The binder covers a mostly helical face of an HPt domain-containing protein from Hyphomicrobiales. A loop phenylalanine and neighboring leucines and valines form a nonpolar patch there, bordered by acidic residues, glutamines and arginines. The starting binder, a 94-residue minibinder, lays its first and third helices across this surface.

Target sequence: MSQGTASQSATDASASGETADVVSSGGPIDHEHLDRHTFGNPDLAREVLGLFARQAEQLGARLGNAETPEGLVRVVHTLKGSARGVGAWRVVDEAERVEAVLRTEQAADLASLRAALDEARDFIAMTLDAV

Starting binder: MNEKEIREITEEIIELMRKFIKRLIEGRESGDEDFEKELEEFIEKLEKLNEKLAELAKYDPEKYREAYEGFLEMFEFLESIASTEIEEEEEERR

Predicted structure:
């Protein structure tokens, strides 16, 4: 069971016309931020989202495999930077919380960060499929 | 410095970023000696465009600051991913 149950729940929703509302503000991705940072180019924005989803998958898997607090901090720091680039603010917030805990602890609860990553990845998958 | 110049720089940035992303998504193939060099070349080209955009932002900060800040964050995003790909390459070779 390498996939999160939250990811499957998010992808089970289906209804005609949902694609028109998927890009509304207030979702997992700040589309106004993304639009500004991709210079209003929709093709670049889609490509950036795809790249982030790939990064989130790769680094998300590494969260479970980190052997040291320092290794975990590096992965979390990278996720935070990538998430900031695309406007995935919940991922940014959860990554900052984990970093703060790891400054003084040997471990941190990763559940909320994983949930934020899964939510963003599911949203991006839906967004990219709706082309 | 004018709107035409900022538009031309912006279009150049977009084109370069799209090529950079395409190369990052393709990743490394077996025997691809040039992957790290190509990523470093994209970074260098984007740094030069950053300098041009910074110059424009000095002339009219209210007009050009948003574009400059957006470029910096997106560049950091791409550079972070490129660094991760390079780091994974080095670990596999050890």
């Amino acid at each position: 069971m390498s996939q999160g149950t939250a990811s499957q729940s998010a992808t089970d929703a289906s209804a005609s016309g949902e694609t028109a509302d998927v890009v509304s503000s207030g979702g997992p991705i700040d589309h106004e931020h993304l639009d500004r940072h991709t210079f209003g180019n929709p093709d670049l924005a889609r490509e950036v989202l795809g790249l982030f989803a790939r990064q989130a998958e790769q680094l998300g898997a590494r969260l479970g495999n980190a052997e040291t607090p320092e290794g975990l901090v590096r992965v979390v720091h990278t996720l935070k930077g990538s998430a900031r680039g695309v406007g995935a603010w919940r991922v940014v917030d959860e990554a900052e919380r984990v970093e703060a805990v790891l400054r003084t602890e040997q471990a941190a609860d990763l559940a909320s960060l994983r949930a934020a990553l899964d939510e963003a990845r599911d949203f991006i998958a839906m967004t990219l499929d709706a082309v | 410095m004018n709107e035409k110049e900022i538009r031309e720089i912006t279009e150049e940035i977009i084109e370069l970023m799209r090529k950079f992303i395409k190369r990052l998504i393709e990743g490394r193939e077996s025997g691809d000696e040039d992957f790290e060099k190509e990523l470093e070349e994209f970074i260098e080209k984007l740094e030069k465009l950053n300098e041009k955009l910074a110059e424009l932002a000095k002339y009219d900060p209210e007009k050009y600051r948003e574009a400059y800040e957006g470029f910096l964050e997106m560049f950091e995003f791409l550079e972070s991913i490129a660094s991760t790909e390079i780091e994974e390459e080095e670990e596999e070779r050890r």

Every structure and outcome here is a computed prediction, and none has been confirmed by experiment. Substitutions always refer to the binder. Each design is built on the incumbent, the best design so far, and its substitutions are kept only if it improves on that incumbent.

## Design 1: positions 14 and 80

My read on I14L/S80E is a probable loss in predicted affinity. On helix 1, binder Ile14 packs against the target's Phe39, Asn41 and Leu44, whereas leucine keeps only Phe39. On helix 3, the new Glu80 hydrogen-bonds to target Thr78, which serine only grazes. The poorer packing may outweigh that bond, though neither substitution is tested alone.

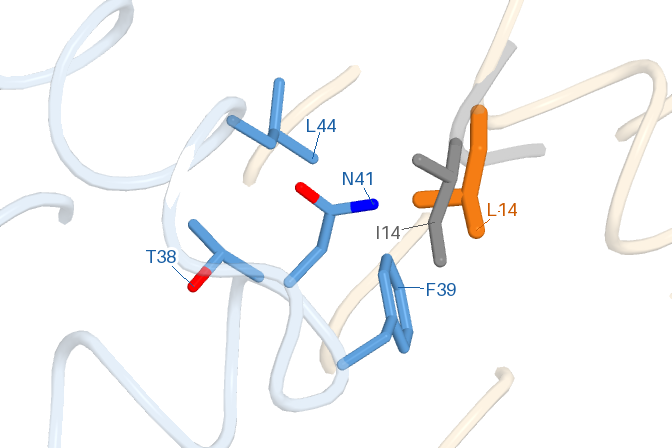
I14L beside target Thr38, Phe39, Asn41 and Leu44, with the old side chain gray, the new one orange and target residues blue. These views use one predicted model apiece and draw its polar contacts as dashes; the text goes by what most predictions agree on, which may be fewer bonds.

## Design 2: positions 13, 24 and 81

If the binder undergoes I13L/L24Y/I81L, the complex is predicted to form far less readily. The new side chains keep their packing partners on the target: Phe39 for position 13, Leu51 for 24, and Leu51 and Gln55 for 81. However, position 24 loses a backbone hydrogen bond to target Arg54, and binder Glu85 and Glu88 lose salt bridges to target Arg54 and Arg62. The altered shapes may shift how the helices sit.

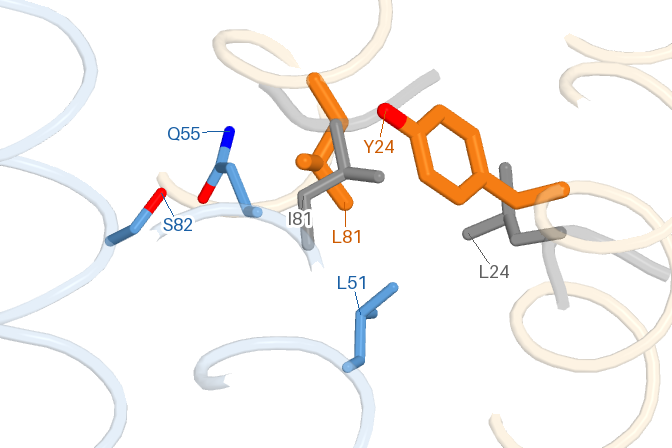
I81L and L24Y with target Leu51, Gln55 and Ser82.

## Design 3: positions 2 and 70

The modelled interaction between the target and the N2L/G70L variant benefits. Binder Gly70, on helix 3, has no side chain and hardly reaches target His37, while leucine packs against the target's Arg36, His37 and Phe39. Filling that space is the likely source of the gain, since position 2 makes no lasting contact either way. Although binder Met17 and Phe71 lose their packing on Phe39, this design becomes the incumbent.

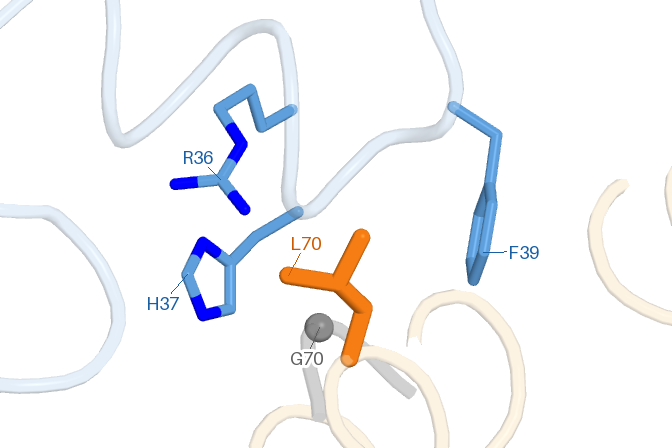
G70L next to target Arg36, His37 and Phe39.

## Design 4: positions 13, 70 and 85

For the I13V/L70I/E85D variant, predicted affinity declines sharply. Binder Val13 still meets target Phe39, Ile70 keeps the partners of Leu70, and Asp85 gains a salt bridge to target Arg54. These contacts do not explain the loss.

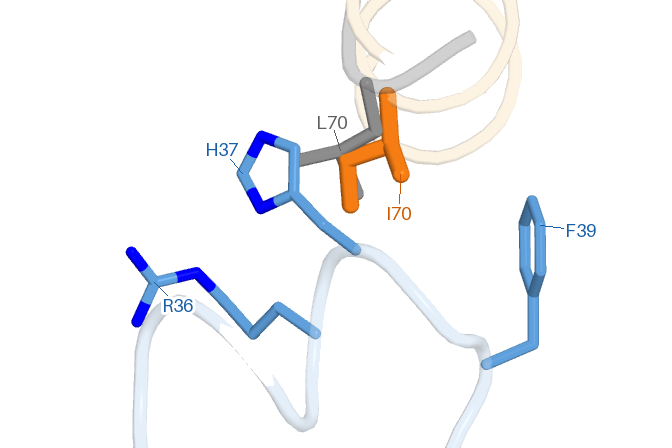
L70I among target Arg36, His37 and Phe39.

## Design 5: positions 14, 71 and 87

Versus the incumbent, I14L/F71L/E87Q is predicted to bind much worse. Binder Leu14 holds the target's Phe39 and Leu44 but loses Asn41, and nearby binder Arg18 loses its salt bridge to target Asp43. Leu71 gains packing on target Phe39, while position 87 stays marginal. Leucine at 14 again accompanies a looser helix 1, which new contacts along helix 3 apparently cannot offset.

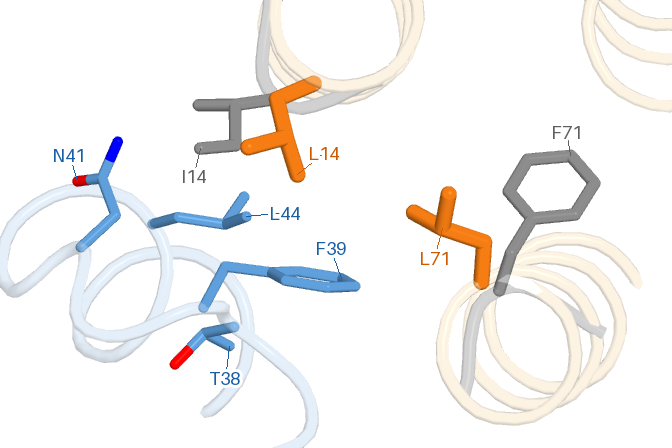
I14L and F71L near target Thr38, Phe39, Asn41 and Leu44.

## Design 6: positions 67 and 87

Here A67K/E87R keeps predicted binding about steady. Lysine at binder position 67 only brushes target Phe39, as alanine does, and the new Arg87 lies against target Arg74 despite their shared charge. Binder Phe71 gains packing on Phe39 as Thr10 and Ile13 lose it, so the changes may cancel. Neither substitution is kept.

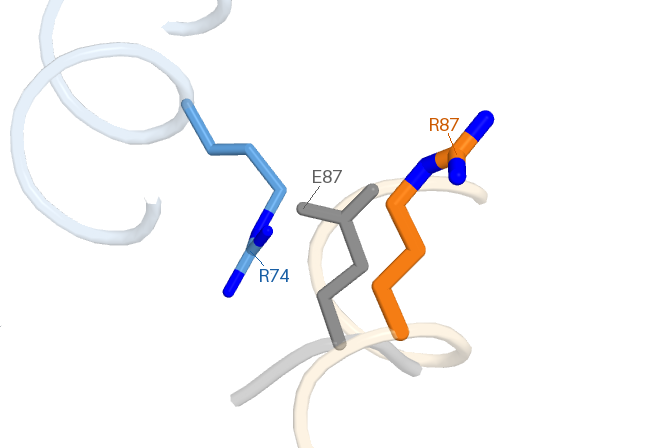
E87R beside target Arg74, with the old binder laid onto the new pose.

## Design 7: positions 18, 28 and 81

I read R18W/R28E/I81T as probably a large loss in predicted affinity. The variant has no reliable modelled pose, so its contacts are unknown. In the incumbent, Arg18 forms salt bridges with the target's Asp43 and Glu47, Ile81 packs on target Leu51 and Gln55, and Arg28 rests against target Arg54. Tryptophan cannot supply the charge and threonine offers less nonpolar surface, so either could contribute.

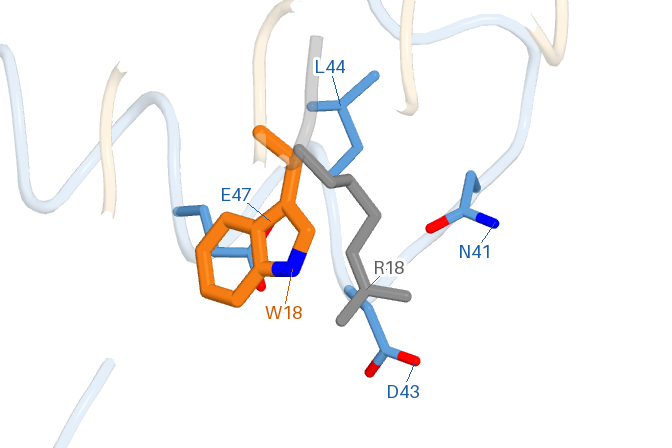
R18W with target Asn41, Asp43, Leu44 and Glu47, the variant laid onto the earlier design's pose.

## Design 8: positions 70, 80 and 85

With L70Q/S80Y/E85D in the binder, the complex is expected to form less readily. Gln70 hydrogen-bonds to the backbone of target Arg36 and keeps Phe39, but no longer packs on Arg36 or His37. Binder Tyr80 spreads over the target's Thr78, Gly81 and Ser82, while Asp85 hardly engages. The added contacts may be worth less than leucine's nonpolar fit at 70.

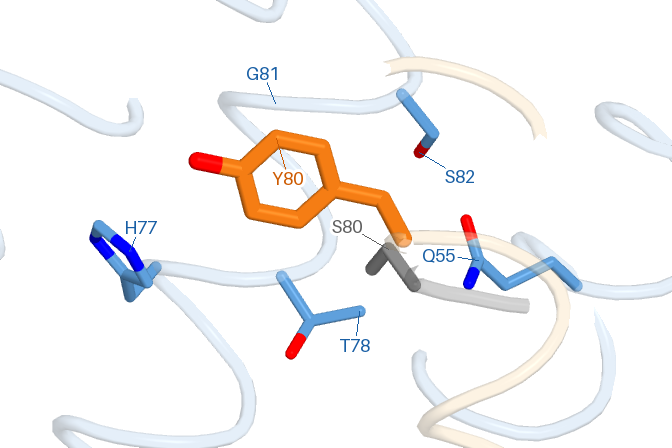
S80Y with target Gln55, His77, Thr78, Gly81 and Ser82.

## Design 9: positions 28 and 80

The predicted interaction between the target and the R28I/S80K variant suffers. Replacing binder Arg28, on helix 1, removes a positive charge beside target Arg54, but also removes the packing between them. Lys80 only skims target Gly81. The arginine's reach may matter more than its repulsion, although the lysine could equally be responsible.

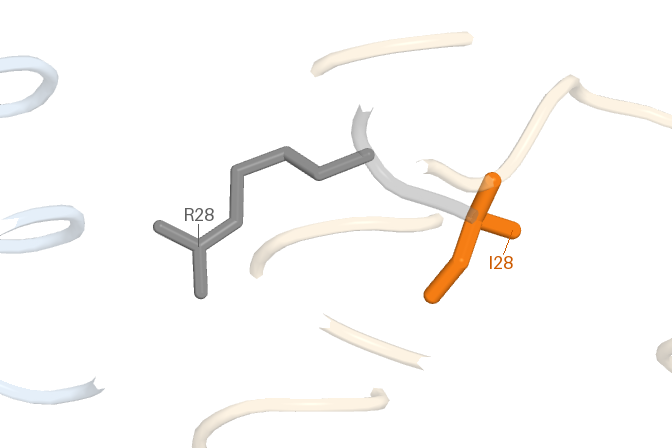
R28I, with the old binder laid onto the new pose and no target residue close enough to draw.

## Design 10: positions 67 and 91

For the A67D/E91F variant, computed affinity roughly holds steady. Neither new side chain makes a lasting target contact, and the old ones contribute little. Around target Phe39, binder Met17, Phe71 and Met74 take over from Thr10 and Ile13, apparently an even exchange. The incumbent stays.

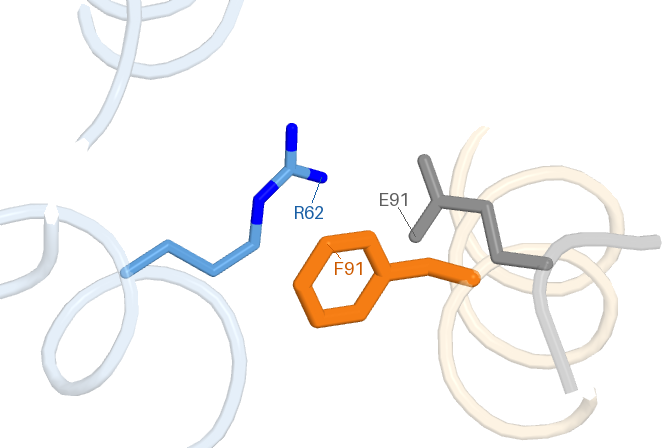
E91F with target Arg62.

## Design 11: positions 28, 50 and 60

Against the incumbent, R28I/N50I/D60E binds worse in the prediction. Binder positions 50, on helix 2, and 60, in a loop, stay clear of the target. Ile28 scarcely reaches target Arg54, and binder Ile14 slips off the target's Asn41 and Leu44. This again suggests that Arg28 helps seat helix 1, though indirect effects from the other substitutions remain possible.

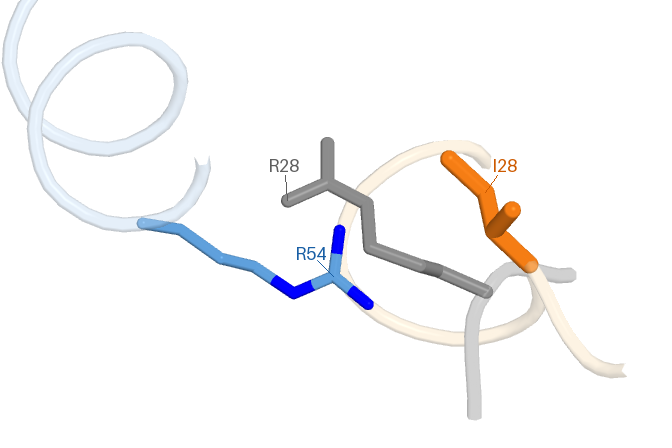
R28I near target Arg54, with the old binder laid onto the new pose.

## Design 12: positions 28, 74 and 88

Here R28I/M74R/E88I lowers predicted binding substantially. Binder Met74 packs on the target's His37 and Val48. Arginine leaves Val48 and hydrogen-bonds to the backbone of target Arg36 and His37, while binder Leu70 loses His37 and Phe39. A charged side chain here plausibly disrupts the nonpolar cluster. Ile28 also loses target Arg54, and Ile88 trades a salt bridge with target Arg62 for packing on Gln58.

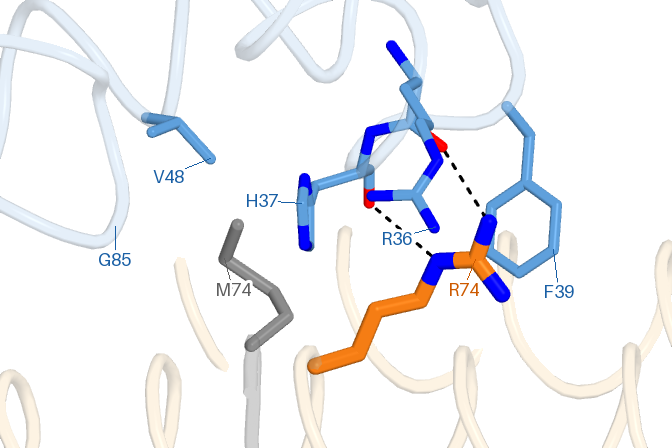
M74R among target Arg36, His37, Phe39, Val48 and Gly85.

## Design 13: positions 7, 39 and 88

My read on R7E/L39I/E88I is a probable gain in predicted affinity. Binder positions 7 and 39 make no lasting target contact. Ile88, on helix 3, again gives up target Arg62 to pack on Gln58, and binder Thr84 gains packing on target Leu59. Closer packing here may explain the gain, which would point to the other substitutions for design 12's loss, but E88I is never isolated. This design becomes the incumbent.

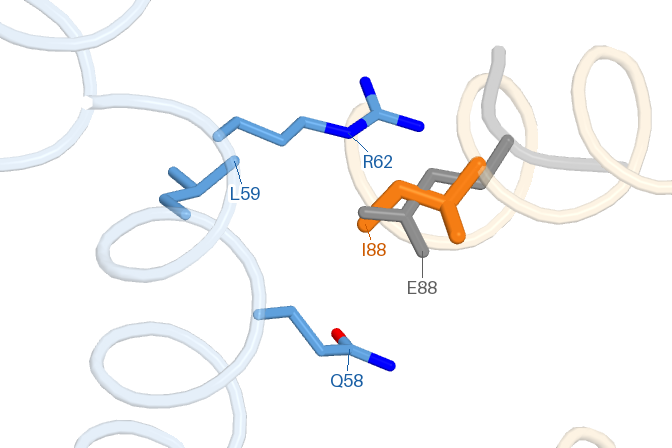
E88I beside target Gln58, Leu59 and Arg62.

## Design 14: positions 70 and 88

If the binder takes L70Y/I88D, the modelled complex forms less readily. Tyr70 adds a hydrogen bond to target Arg36 but loses Phe39. Asp88 abandons target Gln58, while binder Thr84 loses the target's Gln55 and Leu59, and binder Glu91 its salt bridge to Arg62. Both substitutions replace aliphatic packing with more polar groups, so either may be costly.

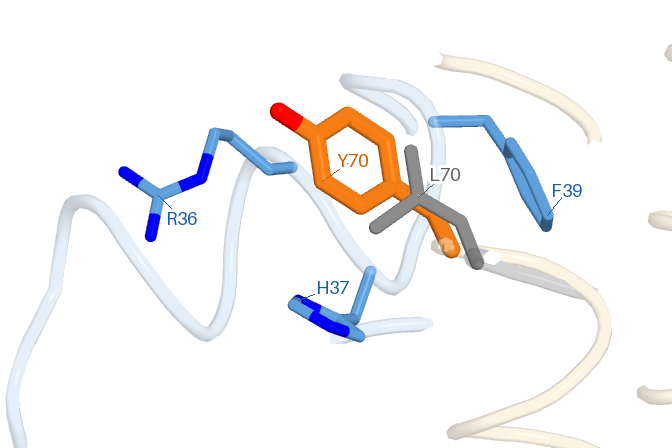
L70Y with target Arg36, His37 and Phe39.

## Design 15: positions 21 and 77

The predicted interaction between the target and the I21V/F77M variant is essentially unaffected. Binder Val21 keeps isoleucine's partners, target Glu47, Val48 and Leu51. Met77 touches the target's Ser82 and Gly85, giving up the phenylalanine's contacts with Val48, Leu51 and Val86. New contacts, including a salt bridge from binder Lys22 to target Glu47, may compensate. Neither substitution is carried forward.

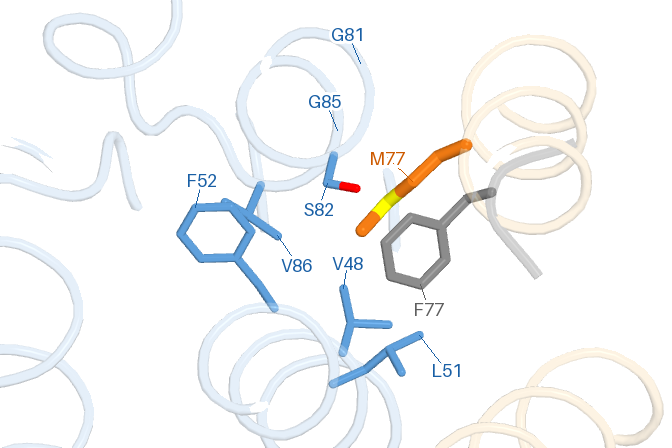
F77M with target Val48, Leu51, Phe52, Gly81, Ser82, Gly85 and Val86.

## Design 16: positions 14 and 70

For the I14L/L70Q variant, predicted affinity falls steeply. Binder Leu14 retains only target Phe39, and Gln70 merely grazes target Arg36 and Phe39. Binder Thr10 and Ile13 also lose Phe39. Packing thins on both helices around this target loop, consistent with the earlier losses involving each substitution.

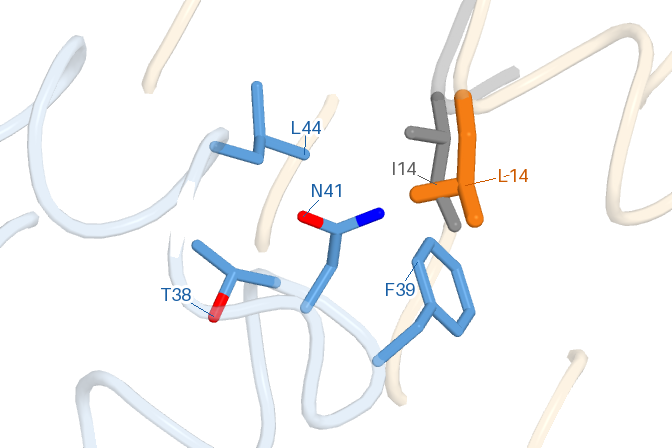
I14L near target Thr38, Phe39, Asn41 and Leu44.

## Design 17: positions 80 and 85

Versus the incumbent, S80F/E85K is expected to bind far worse. Binder Phe80 packs on target Leu51, away from the Gln55, Thr78 and Ser82 that serine grazes, and Lys85 makes no lasting contact. The bulky ring may displace the binder, or the lysine may be repelled by nearby target arginines. The contacts do not settle the cause.

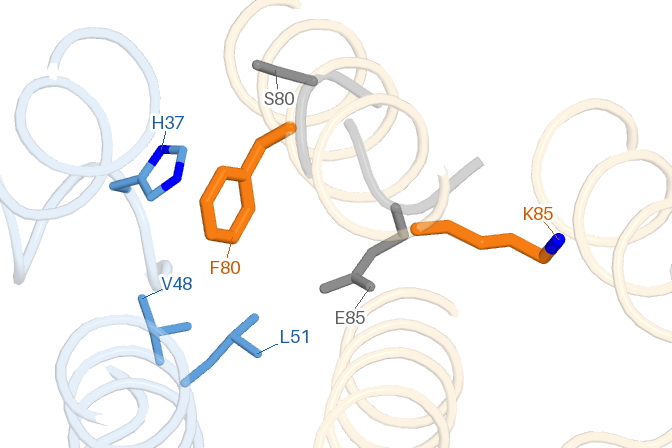
S80F and E85K with target His37, Val48 and Leu51, the old binder laid onto the new pose.

## Design 18: positions 21, 73 and 77

Here I21T/E73A/F77L greatly lowers predicted binding. Binder Thr21 hydrogen-bonds to target Glu47 but loses Val48, Ala73 forfeits glutamate's hydrogen bond to target His37, and Leu77 keeps only target Ser82. Because design 15 tolerates reduced contact at 77, the loss may reflect the polar residue at 21, the missing His37 bond, or their combination with leucine.

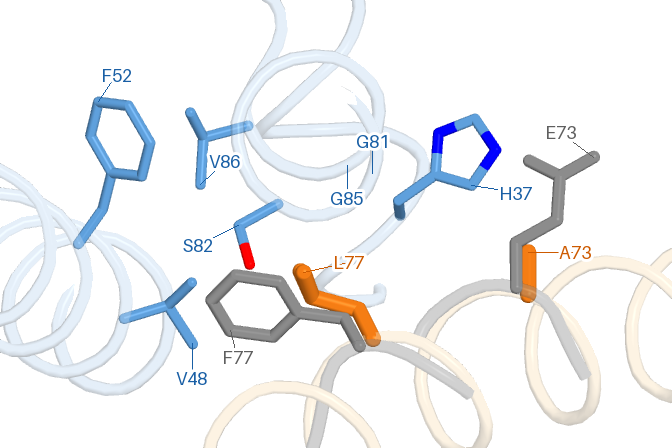
F77L and E73A with target His37, Val48, Phe52, Gly81, Ser82, Gly85 and Val86.

## What the target asks of a binder

The best overall is design 13, which carries N2L/R7E/L39I/G70L/E88I. It has a confidently modelled interface and is predicted to bind far better than the starting binder.

Final sequence: MLEKEIEEITEEIIELMRKFIKRLIEGRESGDEDFEKEIEEFIEKLEKLNEKLAELAKYDPEKYREAYELFLEMFEFLESIASTEIEIEEEERR

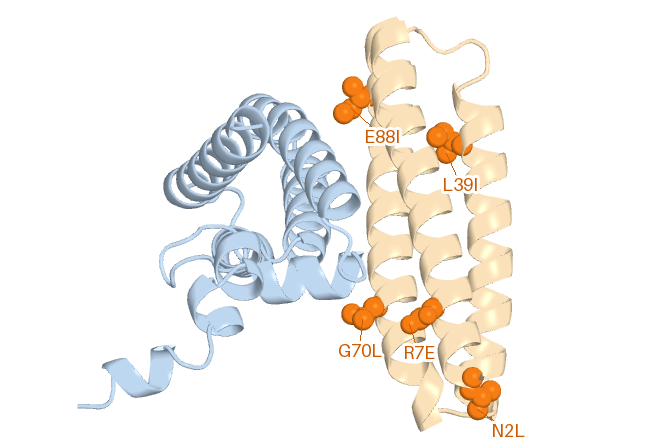
The whole final complex, with the target pale blue, the binder pale orange and side chains that differ from the start as orange spheres.

The predictions favor close nonpolar packing around the target's Phe39, Leu44, Val48 and Leu51. On binder helix 1, that means isoleucine at 14 and isoleucine or valine at 21, flanked by Thr10, Ile13 and Leu24. On helix 3, it means leucine at 70, methionine at 74, phenylalanine or perhaps methionine at 77, and isoleucine at 81. Isoleucine at 88 appears to extend the packing to target Gln58.

At the rim, the favored design pairs binder Arg18 with target Asp43 and Glu47, Glu73 with target His37, Thr84 with target Gln55, and Glu87 and Glu91 with target Arg74 and Arg62. Binder Arg28 seems worth keeping despite its proximity to target Arg54.

Because substitutions always come in groups, the cautions are inferences. The predictions disfavor leucine at binder position 14, replacing Leu70, enlarging Ser80, and putting polar or charged side chains at 21, 74 or 81. On this surface, a new hydrogen bond seldom appears to repay lost nonpolar packing.